# Side-chain replacements in a minibinder against an XRE family regulator

The starting design is a 67-residue minibinder with two helices joined by a loop. It takes up no reliable position on its target, an XRE family transcriptional regulator from Actinomycetes (possibly one domain of the full protein). All structures and binding changes here are computed, and none has been confirmed by measurement.

Target: MTPKNSQTMKPATAAKKLGIYLPAAPQEFQDSPVTREAYAELQANPPEWLAELRRNGPHPRPVVAQKLNVSISGLTRGGITEPLTTAEIAELLQSPPQWLVVERATHAAVRAETLRVKEEKRKKAATKEARENAAAKREAPKGTKRNS

Starting design: NNDSDISKEELIEKIRNLLEIIIMNIRILERALENGDSDVSPEELEEMIRDIFILIKILIRIIKKLQ

Folding the sequences together gives this model.
Amino acid sequence: MTPKNSQTMKPATAAKKLGIYLPAAPQEFQDSPVTREAYAELQANPPEWLAELRRNGPHPRPVVAQKLNVSISGLTRGGITEPLTTAEIAELLQSPPQWLVVERATHAAVRAETLRVKEEKRKKAATKEARENAAAKREAPKGTKRNS
Amino acid sequence: NNDSDISKEELIEKIRNLLEIIIMNIRILERALENGDSDVSPEELEEMIRDIFILIKILIRIIKKLQ
């Protein structure tokens, strides 16, 4: 029953990759699996409906979160449960309500903490590798002196 | 600029702010689990849980600075 579509993606997946709100796309797009070739064509030569959605929205909540610099959870706390247009996002940024000011600051703190932890782990891994390399040289080389 | 140490009062304020945000996230998560709200996808739930975990880690670090 299911057709053989090893080189296709669901419309929802394609919409996510394109950064668009699926229900606002043409019904034809919503109804059909997207081949890798069709996806590449949409990217290379965006039809007007795609260019319009990318430019003006309504944008899906993950794109709204990115544009507002908040987490998706922060959108929920702020009561943003629907897609927003570019104009609506611009208005929020121009005159930020207090929930948005708090959520942007919190998101920045969380991202900074995540990056700090990542950098610390990278530095520890580099130090461990350097110690292991040095230890391997002491065990392998013949030049070690034990005079007392 | 010569007193780079953060005061106890400032640390306590940071703790209050973090606690408020953590509590708000927990209440939203609780509502989503109770009602099965279609606006909150499984991926969004996972992100909420992960954010709560990160906020708790930051909170613990700030509490340690009060020690």
């Amino acid at each position: 029953m299911t057709p053989k579509n090893s080189q296709t993606m669901k419309p929802a997946t394609a919409a996510k990759k394109l950064g668009i709100y699926l229900p606002a796309a043409p019904q034809e797009f919503q109804d059909s699996p997207v081949t890798r070739e069709a996806y590449a064509e949409l990217q290379a030569n965006p039809p007007e409906w795609l260019a319009e959605l990318r430019r003006n929205g309504p944008h899906p909540r993950p794109v709204v979160a990115q544009k507002l610099n908040v987490s998706i959870s922060g959108l929920t706390r702020g009561g943003i449960t629907e897609p927003l247009t570019t104009a609506e996002i611009a208005e929020l940024l121009q005159s930020p309500p207090q929930w948005l000011v708090v959520e942007r600051a919190t998101h920045a703190a969380v991202r900074a903490e995540t990056l700090r932890v990542k950098e610390e782990k990278r530095k520890k891994a580099a130090t461990k590798e350097a110690r292991e390399n040095a230890a391997a040289k002491r065990e392998a080389p013949k030049g070690t002196k034990r005079n007392s | 600029n010569n007193d780079s140490d953060i005061s106890k009062e400032e640390l306590i304020e940071k703790i209050r702010n973090l606690l408020e945000i953590i509590i708000m996230n927990i209440r939203i998560l609780e509502r989503a689990l109770e009602n099965g709200d279609s606006d909150v996808s499984p991926e969004e739930l996972e992100e909420m849980i992960r954010d709560i975990f990160i906020l708790i880690k930051i909170l613990i670090r700030i509490i340690k600075k009060l020690q």

Each round makes replacements in the reference, meaning the best design so far, and is compared with it.

## Round 1: I28V and L55E

With I28V and L55E, binding is expected to decrease relative to the reference. Binder position 28, in the first helix, loses a methyl group, while position 55, in the second, trades a hydrophobic side chain for an acid. Neither design docks reliably, so contacts cannot explain the drop.

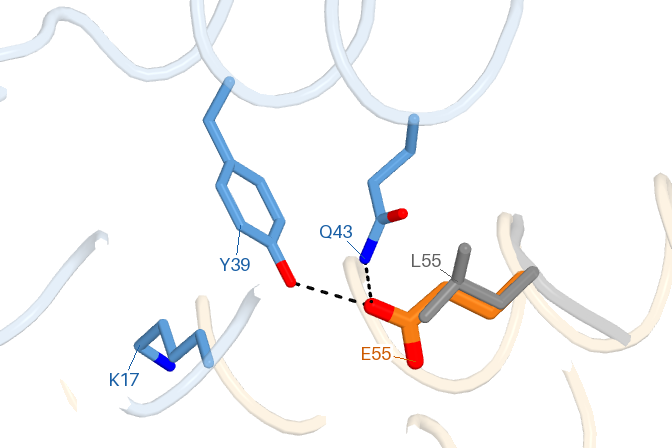
L55E near target Lys17, Tyr39 and Gln43, with the old binder overlaid on the new pose; old side chains are gray, new ones orange and target residues blue. Each close-up shows one of several predicted models, with close polar atoms joined by dashes; the description keeps to bonds found in a majority of the models.

## Round 2: L55S

As I read the prediction, L55S is a loss for binding. There is still no dependable pose, but serine offers less hydrophobic surface than leucine and favors a helix less. Either could matter, and both replacements tried here so far are polar.

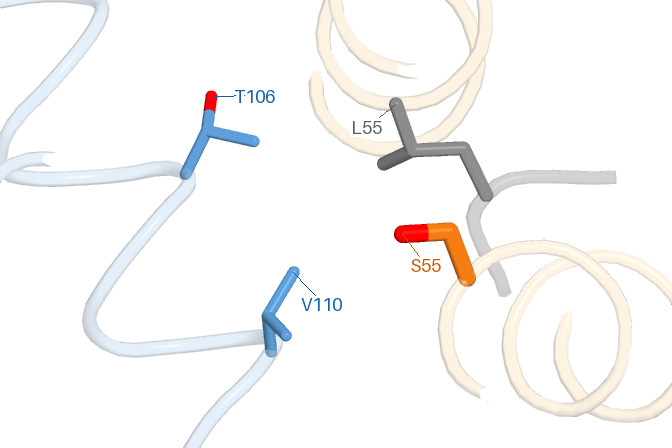
L55S with target Thr106 and Val110.

## Round 3: D39E

D39E is likely a wash for predicted binding. The binder's loop keeps its negative charge on a side chain one carbon longer, and Glu39 finds no lasting partner on the target. Asp39 stays.

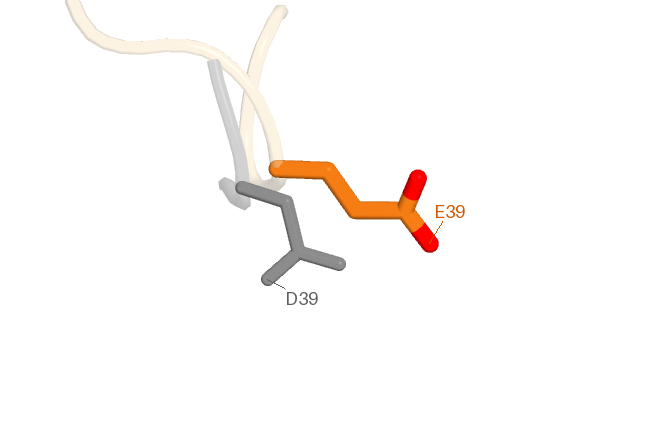
D39E, with the old binder overlaid on the new pose and no target residue close enough to draw.

## Round 4: I28D, I54K and I58Y

Together, I28D, I54K and I58Y are expected to weaken binding. Three helical isoleucines give way to two charges and a bulky aromatic ring. Losing that aliphatic surface may be costly, but without a settled pose I cannot single out a replacement.

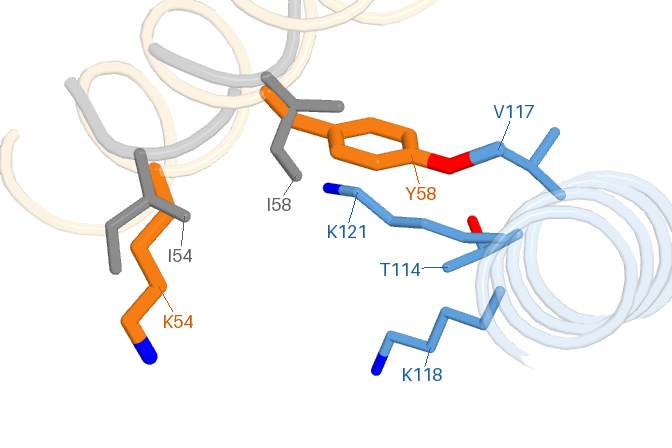
I58Y and I54K near target Thr114, Val117, Lys118 and Lys121, with the old binder overlaid on the new pose.

## Round 5: E47N

To my eye, E47N is a non-event for predicted binding. The second helix loses a negative charge, and the placement remains uncertain. The reference keeps Glu47.

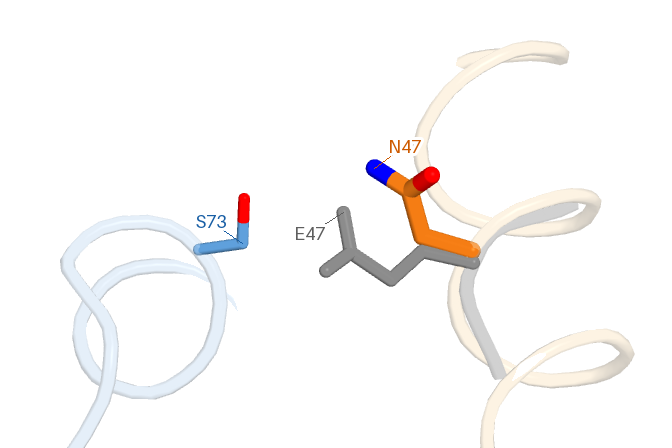
E47N near target Ser73, with the old binder overlaid on the new pose.

## Round 6: M48Y

M48Y is likely a setback in the model. A flexible methionine in the second helix becomes a rigid ring that may be harder to accommodate, though there are no trustworthy contacts to test that idea against.

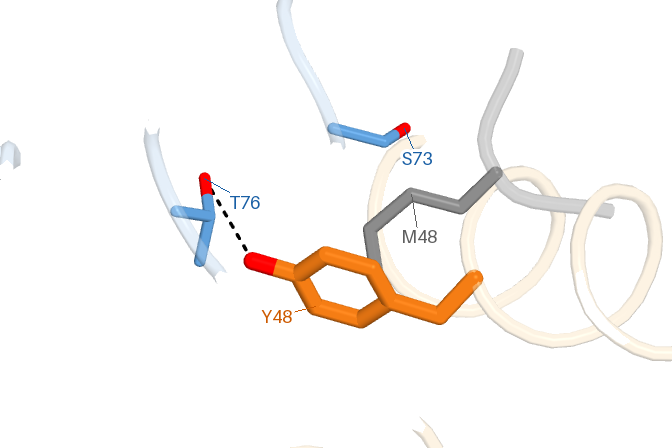
M48Y with target Ser73 and Thr76.

## Round 7: N25H, I54T and L55K

Once N25H, I54T and L55K are in place, computed binding falls below the reference. The first helix gains an imidazole, and two hydrophobic positions in the second turn polar. This echoes earlier losses at 54 and 55, but the pose is unresolved and the three effects cannot be separated.

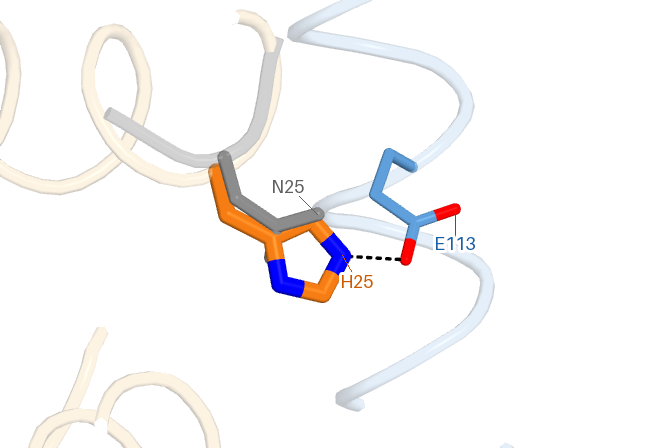
N25H near target Glu113, with the old binder overlaid on the new pose.

## Round 8: L59A

I read L59A as making no real difference to predicted binding. Trimming this leucine in the second helix neither settles the pose nor carries an evident cost, so not every hydrophobic side chain seems equally important. Leu59 is retained.

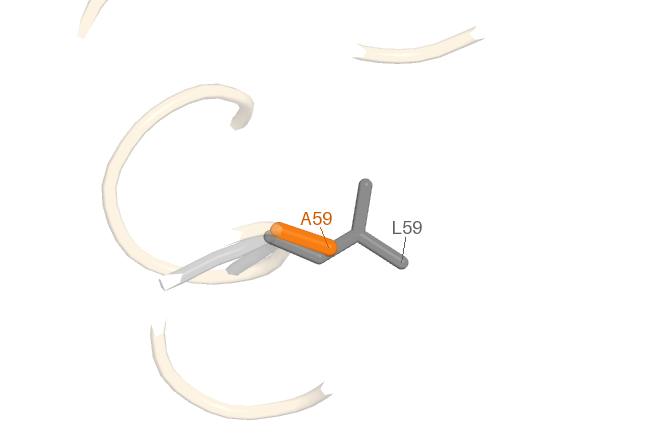
L59A, with the old binder overlaid on the new pose and no target residue within drawing range.

## Round 9: M24I and R61S

The M24I and R61S pair is a predicted setback. The binder's first helix takes a stiffer, branched side chain, and its second loses a long, positive one. With neither design placed convincingly, the cause stays open.

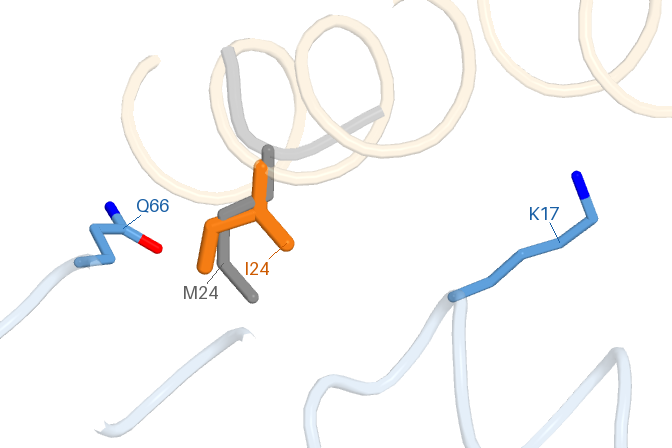
M24I near target Lys17 and Gln66, with the old binder overlaid on the new pose.

## Round 10: I21M, I28V and R61K

With I21M, I28V and R61K, binding is expected to decrease. Each replacement preserves hydrophobicity or charge, and the binder still has no defined seat. I28V also appeared in round 1, but never alone, so it is only a suspect.

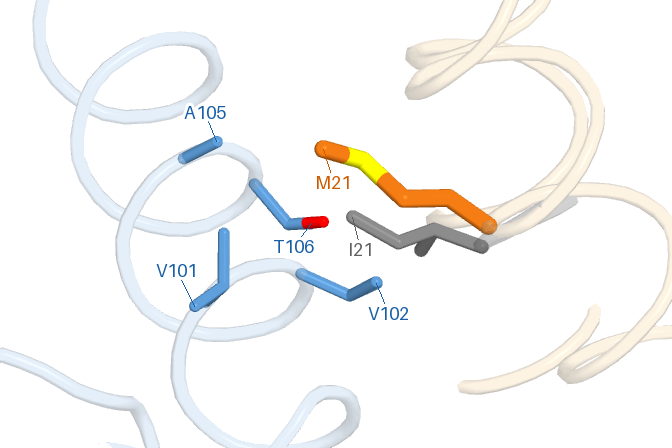
I21M near target Val101, Val102, Ala105 and Thr106, with the old binder overlaid on the new pose.

## Round 11: V40H

The way I see it, V40H is a large gain for predicted binding. The binder now has a defined pose, in which loop residue His40 rests against Thr76 on a target helix and hydrogen-bonds to it.

Valine's side chain can offer only nonpolar contact, whereas an imidazole combines a flat face with nitrogens able to pair with a threonine. I infer that this directional bond helps fix the binder's position. This variant becomes the reference.

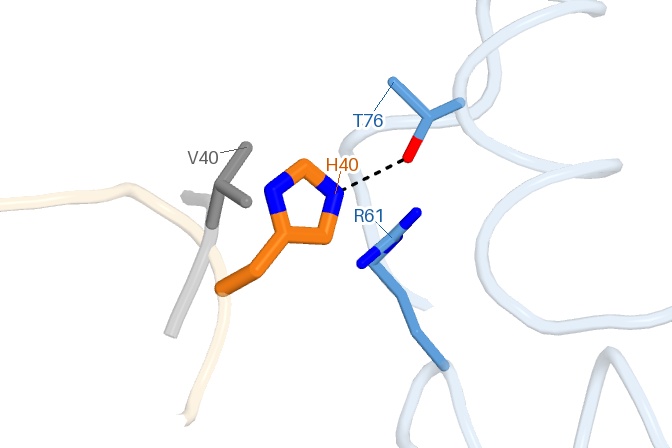
V40H with target Arg61 and Thr76.

## Round 12: I28F

I28F is likely a severe setback, by the calculation. In the reference, binder Ile28 lies against target Thr76, the same residue that His40 engages. With Phe28, the reliable pose disappears.

The ring may be too large for this spot. The smaller valine and the charged aspartate also appeared only in poorer variants, albeit alongside other replacements, which suggests that isoleucine's particular shape suits the site. Ile28 stays.

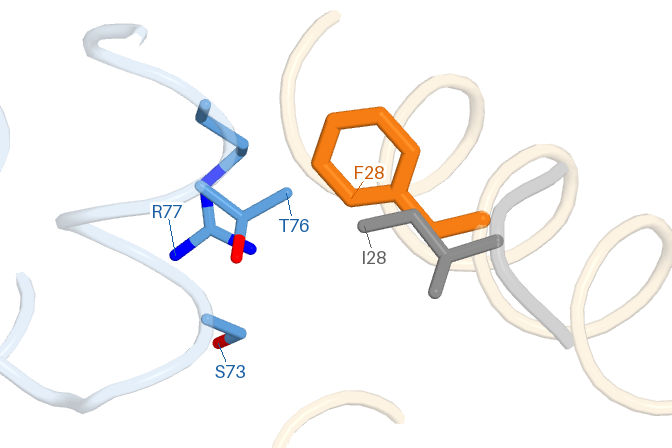
I28F near target Ser73, Thr76 and Arg77, with the variant overlaid on the earlier design's pose.

## Round 13: I21H, D39I and K57R

Once I21H, D39I and K57R are added, binding is expected to increase. Binder Ile21 lay against target Arg77 and Thr106; His21 keeps both contacts and also reaches Glu103, with a hydrogen bond. In the loop, where Asp39 had no lasting partner, Ile39 meets Thr81 in a target loop.

Binder Lys57 only grazed target Glu113 and Val117. Arg57 lies along both and forms salt bridges with Glu113 and Glu120, its broad guanidinium group suiting two acids spaced two helical turns apart. All three replacements add contacts, so none can claim the gain alone, and all pass into the reference.

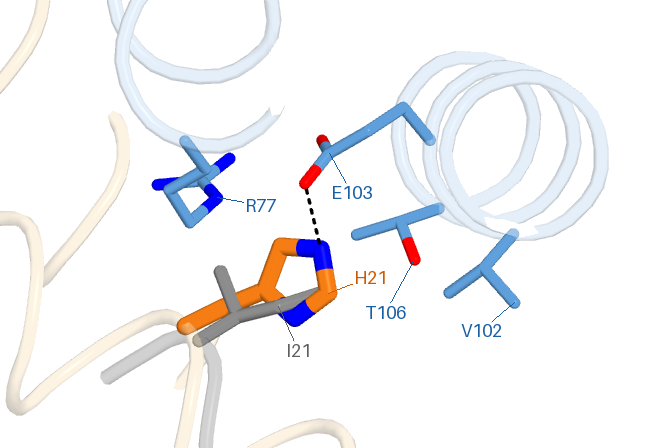
I21H with target Arg77, Val102, Glu103 and Thr106.

## Round 14: N17L and E44D

I take N17L with E44D to be a gain for predicted binding, though the contacts do not explain it. Binder position 17 has no persistent target contact before or after. Asp44 touches target Ile72 just as Glu44 did, and binder Ile58 actually loses its contact with Val110.

Leucine might stabilize the first helix, or the shorter acid might fit better at the near end of the second. Both are carried forward.

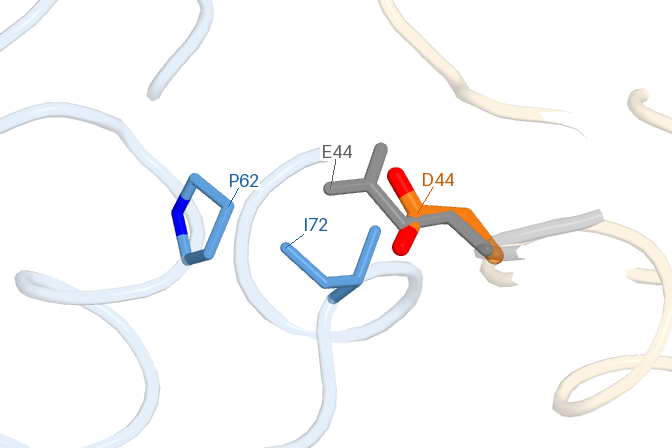
E44D with target Pro62 and Ile72.

## Round 15: D44N, R57H and I58F

The combination of D44N, R57H and I58F is likely a major setback in the model. In the reference, Asp44 touches target Ile72, Arg57 bridges Glu113 and Glu120, and Ile58 sits against Ala109 and Glu113. The variant no longer docks reliably.

Histidine is shorter than arginine and mostly uncharged, so it probably cannot span those acids. Phenylalanine may also crowd the target helix, and position 44 loses its charge. Any of these could contribute.

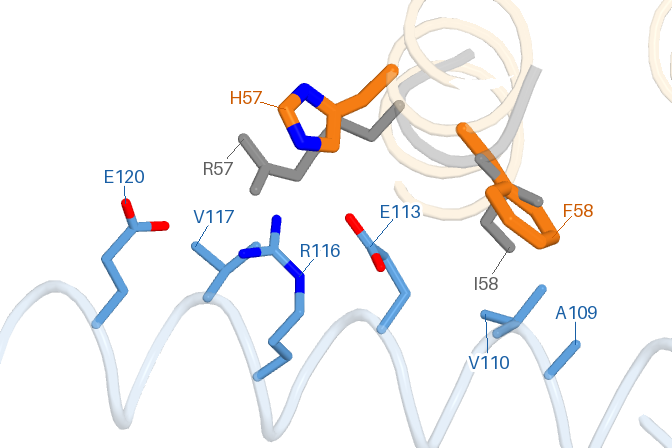
R57H and I58F with target Ala109, Val110, Glu113, Arg116, Val117 and Glu120.

## Round 16: I39K, L55I and I58F

With I39K, L55I and I58F, binding is expected to fall far below the reference. Beforehand, binder Ile39 meets target Thr81, Leu55 meets Val110, and Ile58 meets Ala109 and Glu113. Afterward there is no dependable pose.

Lysine brings charge to a packing contact, and isoleucine at 55 moves the branch closer to the backbone. Every variant with a ring at 58 has fared worse, consistent with limited room beside Ala109, but none tests that ring alone.

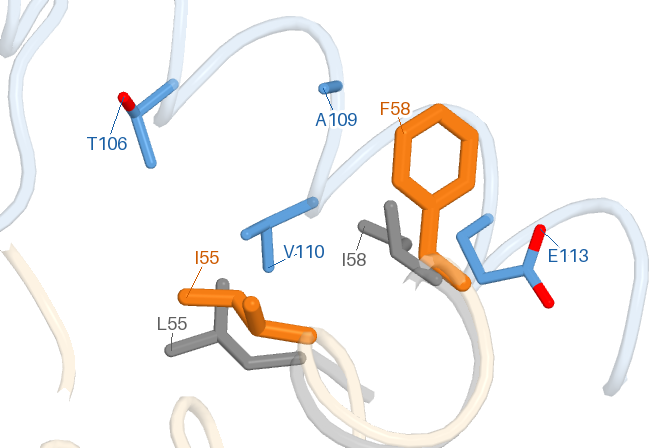
I58F and L55I with target Thr106, Ala109, Val110 and Glu113.

## Round 17: D44N

On its own, D44N reads to me as a loss for predicted binding. Asn44 still touches target Ile72, and the contacts change elsewhere: binder His21 loses its hold on Glu103 and its hydrogen bond to Thr106, bonding to Arg77 instead.

Since asparagine is about the size of aspartate, I suspect the missing charge shifts the binder, although the contact with Ile72 does not show why an acid should help. The drop is smaller than in round 15, implying that R57H, I58F or both added to that loss. Asp44 stays.

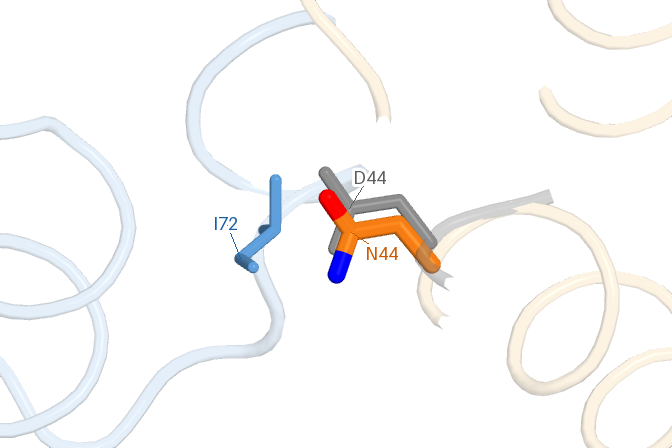
D44N with target Ile72.

## What this target wants from a binder

The best design is the one from round 14, carrying N17L, I21H, D39I, V40H, E44D and K57R. It has a well-defined modelled interface and is predicted to bind far better than the start.

Final design: NNDSDISKEELIEKIRLLLEHIIMNIRILERALENGDSIHSPEDLEEMIRDIFILIRILIRIIKKLQ

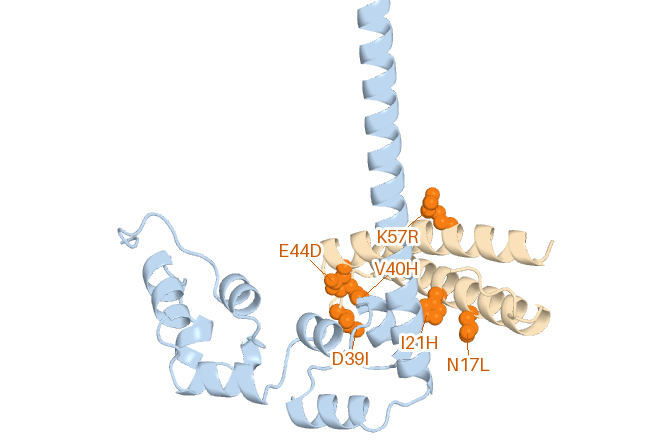
The final complex, with the target pale blue, the binder pale orange and side chains that differ from the start as orange spheres.

The predictions favor a binder that engages two helical stretches of the target. On the stretch from Ile72 to Arg77, the clearest preference is for histidine at binder position 40, hydrogen-bonded to Thr76, with isoleucine at 28 alongside. Binder Met24 lies against Arg77, Asn25 bonds to Ser73 and Arg77, and Met48 covers Ser73. Position 44, beside Ile72, does better with an acid than an amide, while Ile39 extends the interface to Thr81.

On the stretch from Glu103 to Glu120, the favored design pairs aliphatic packing with polar partners for the acids. Binder Ile54, Leu55 and Ile58 together cover Ala109, Val110 and Glu113. His21 links both stretches, touching Arg77 while bonding to Glu103 and Thr106. Arg57 bridges Glu113 and Glu120, and the binder's Arg61 also pairs with Glu113, though it sits near the like-charged target Arg116.

The predictions argue against aromatic rings at 28 and 48, serine at 55 and asparagine at 44, each tested alone. With less certainty, because they came in combination, they also disfavor rings at 58, polar residues at 54, charges at 55, lysine at 39 and histidine at 57.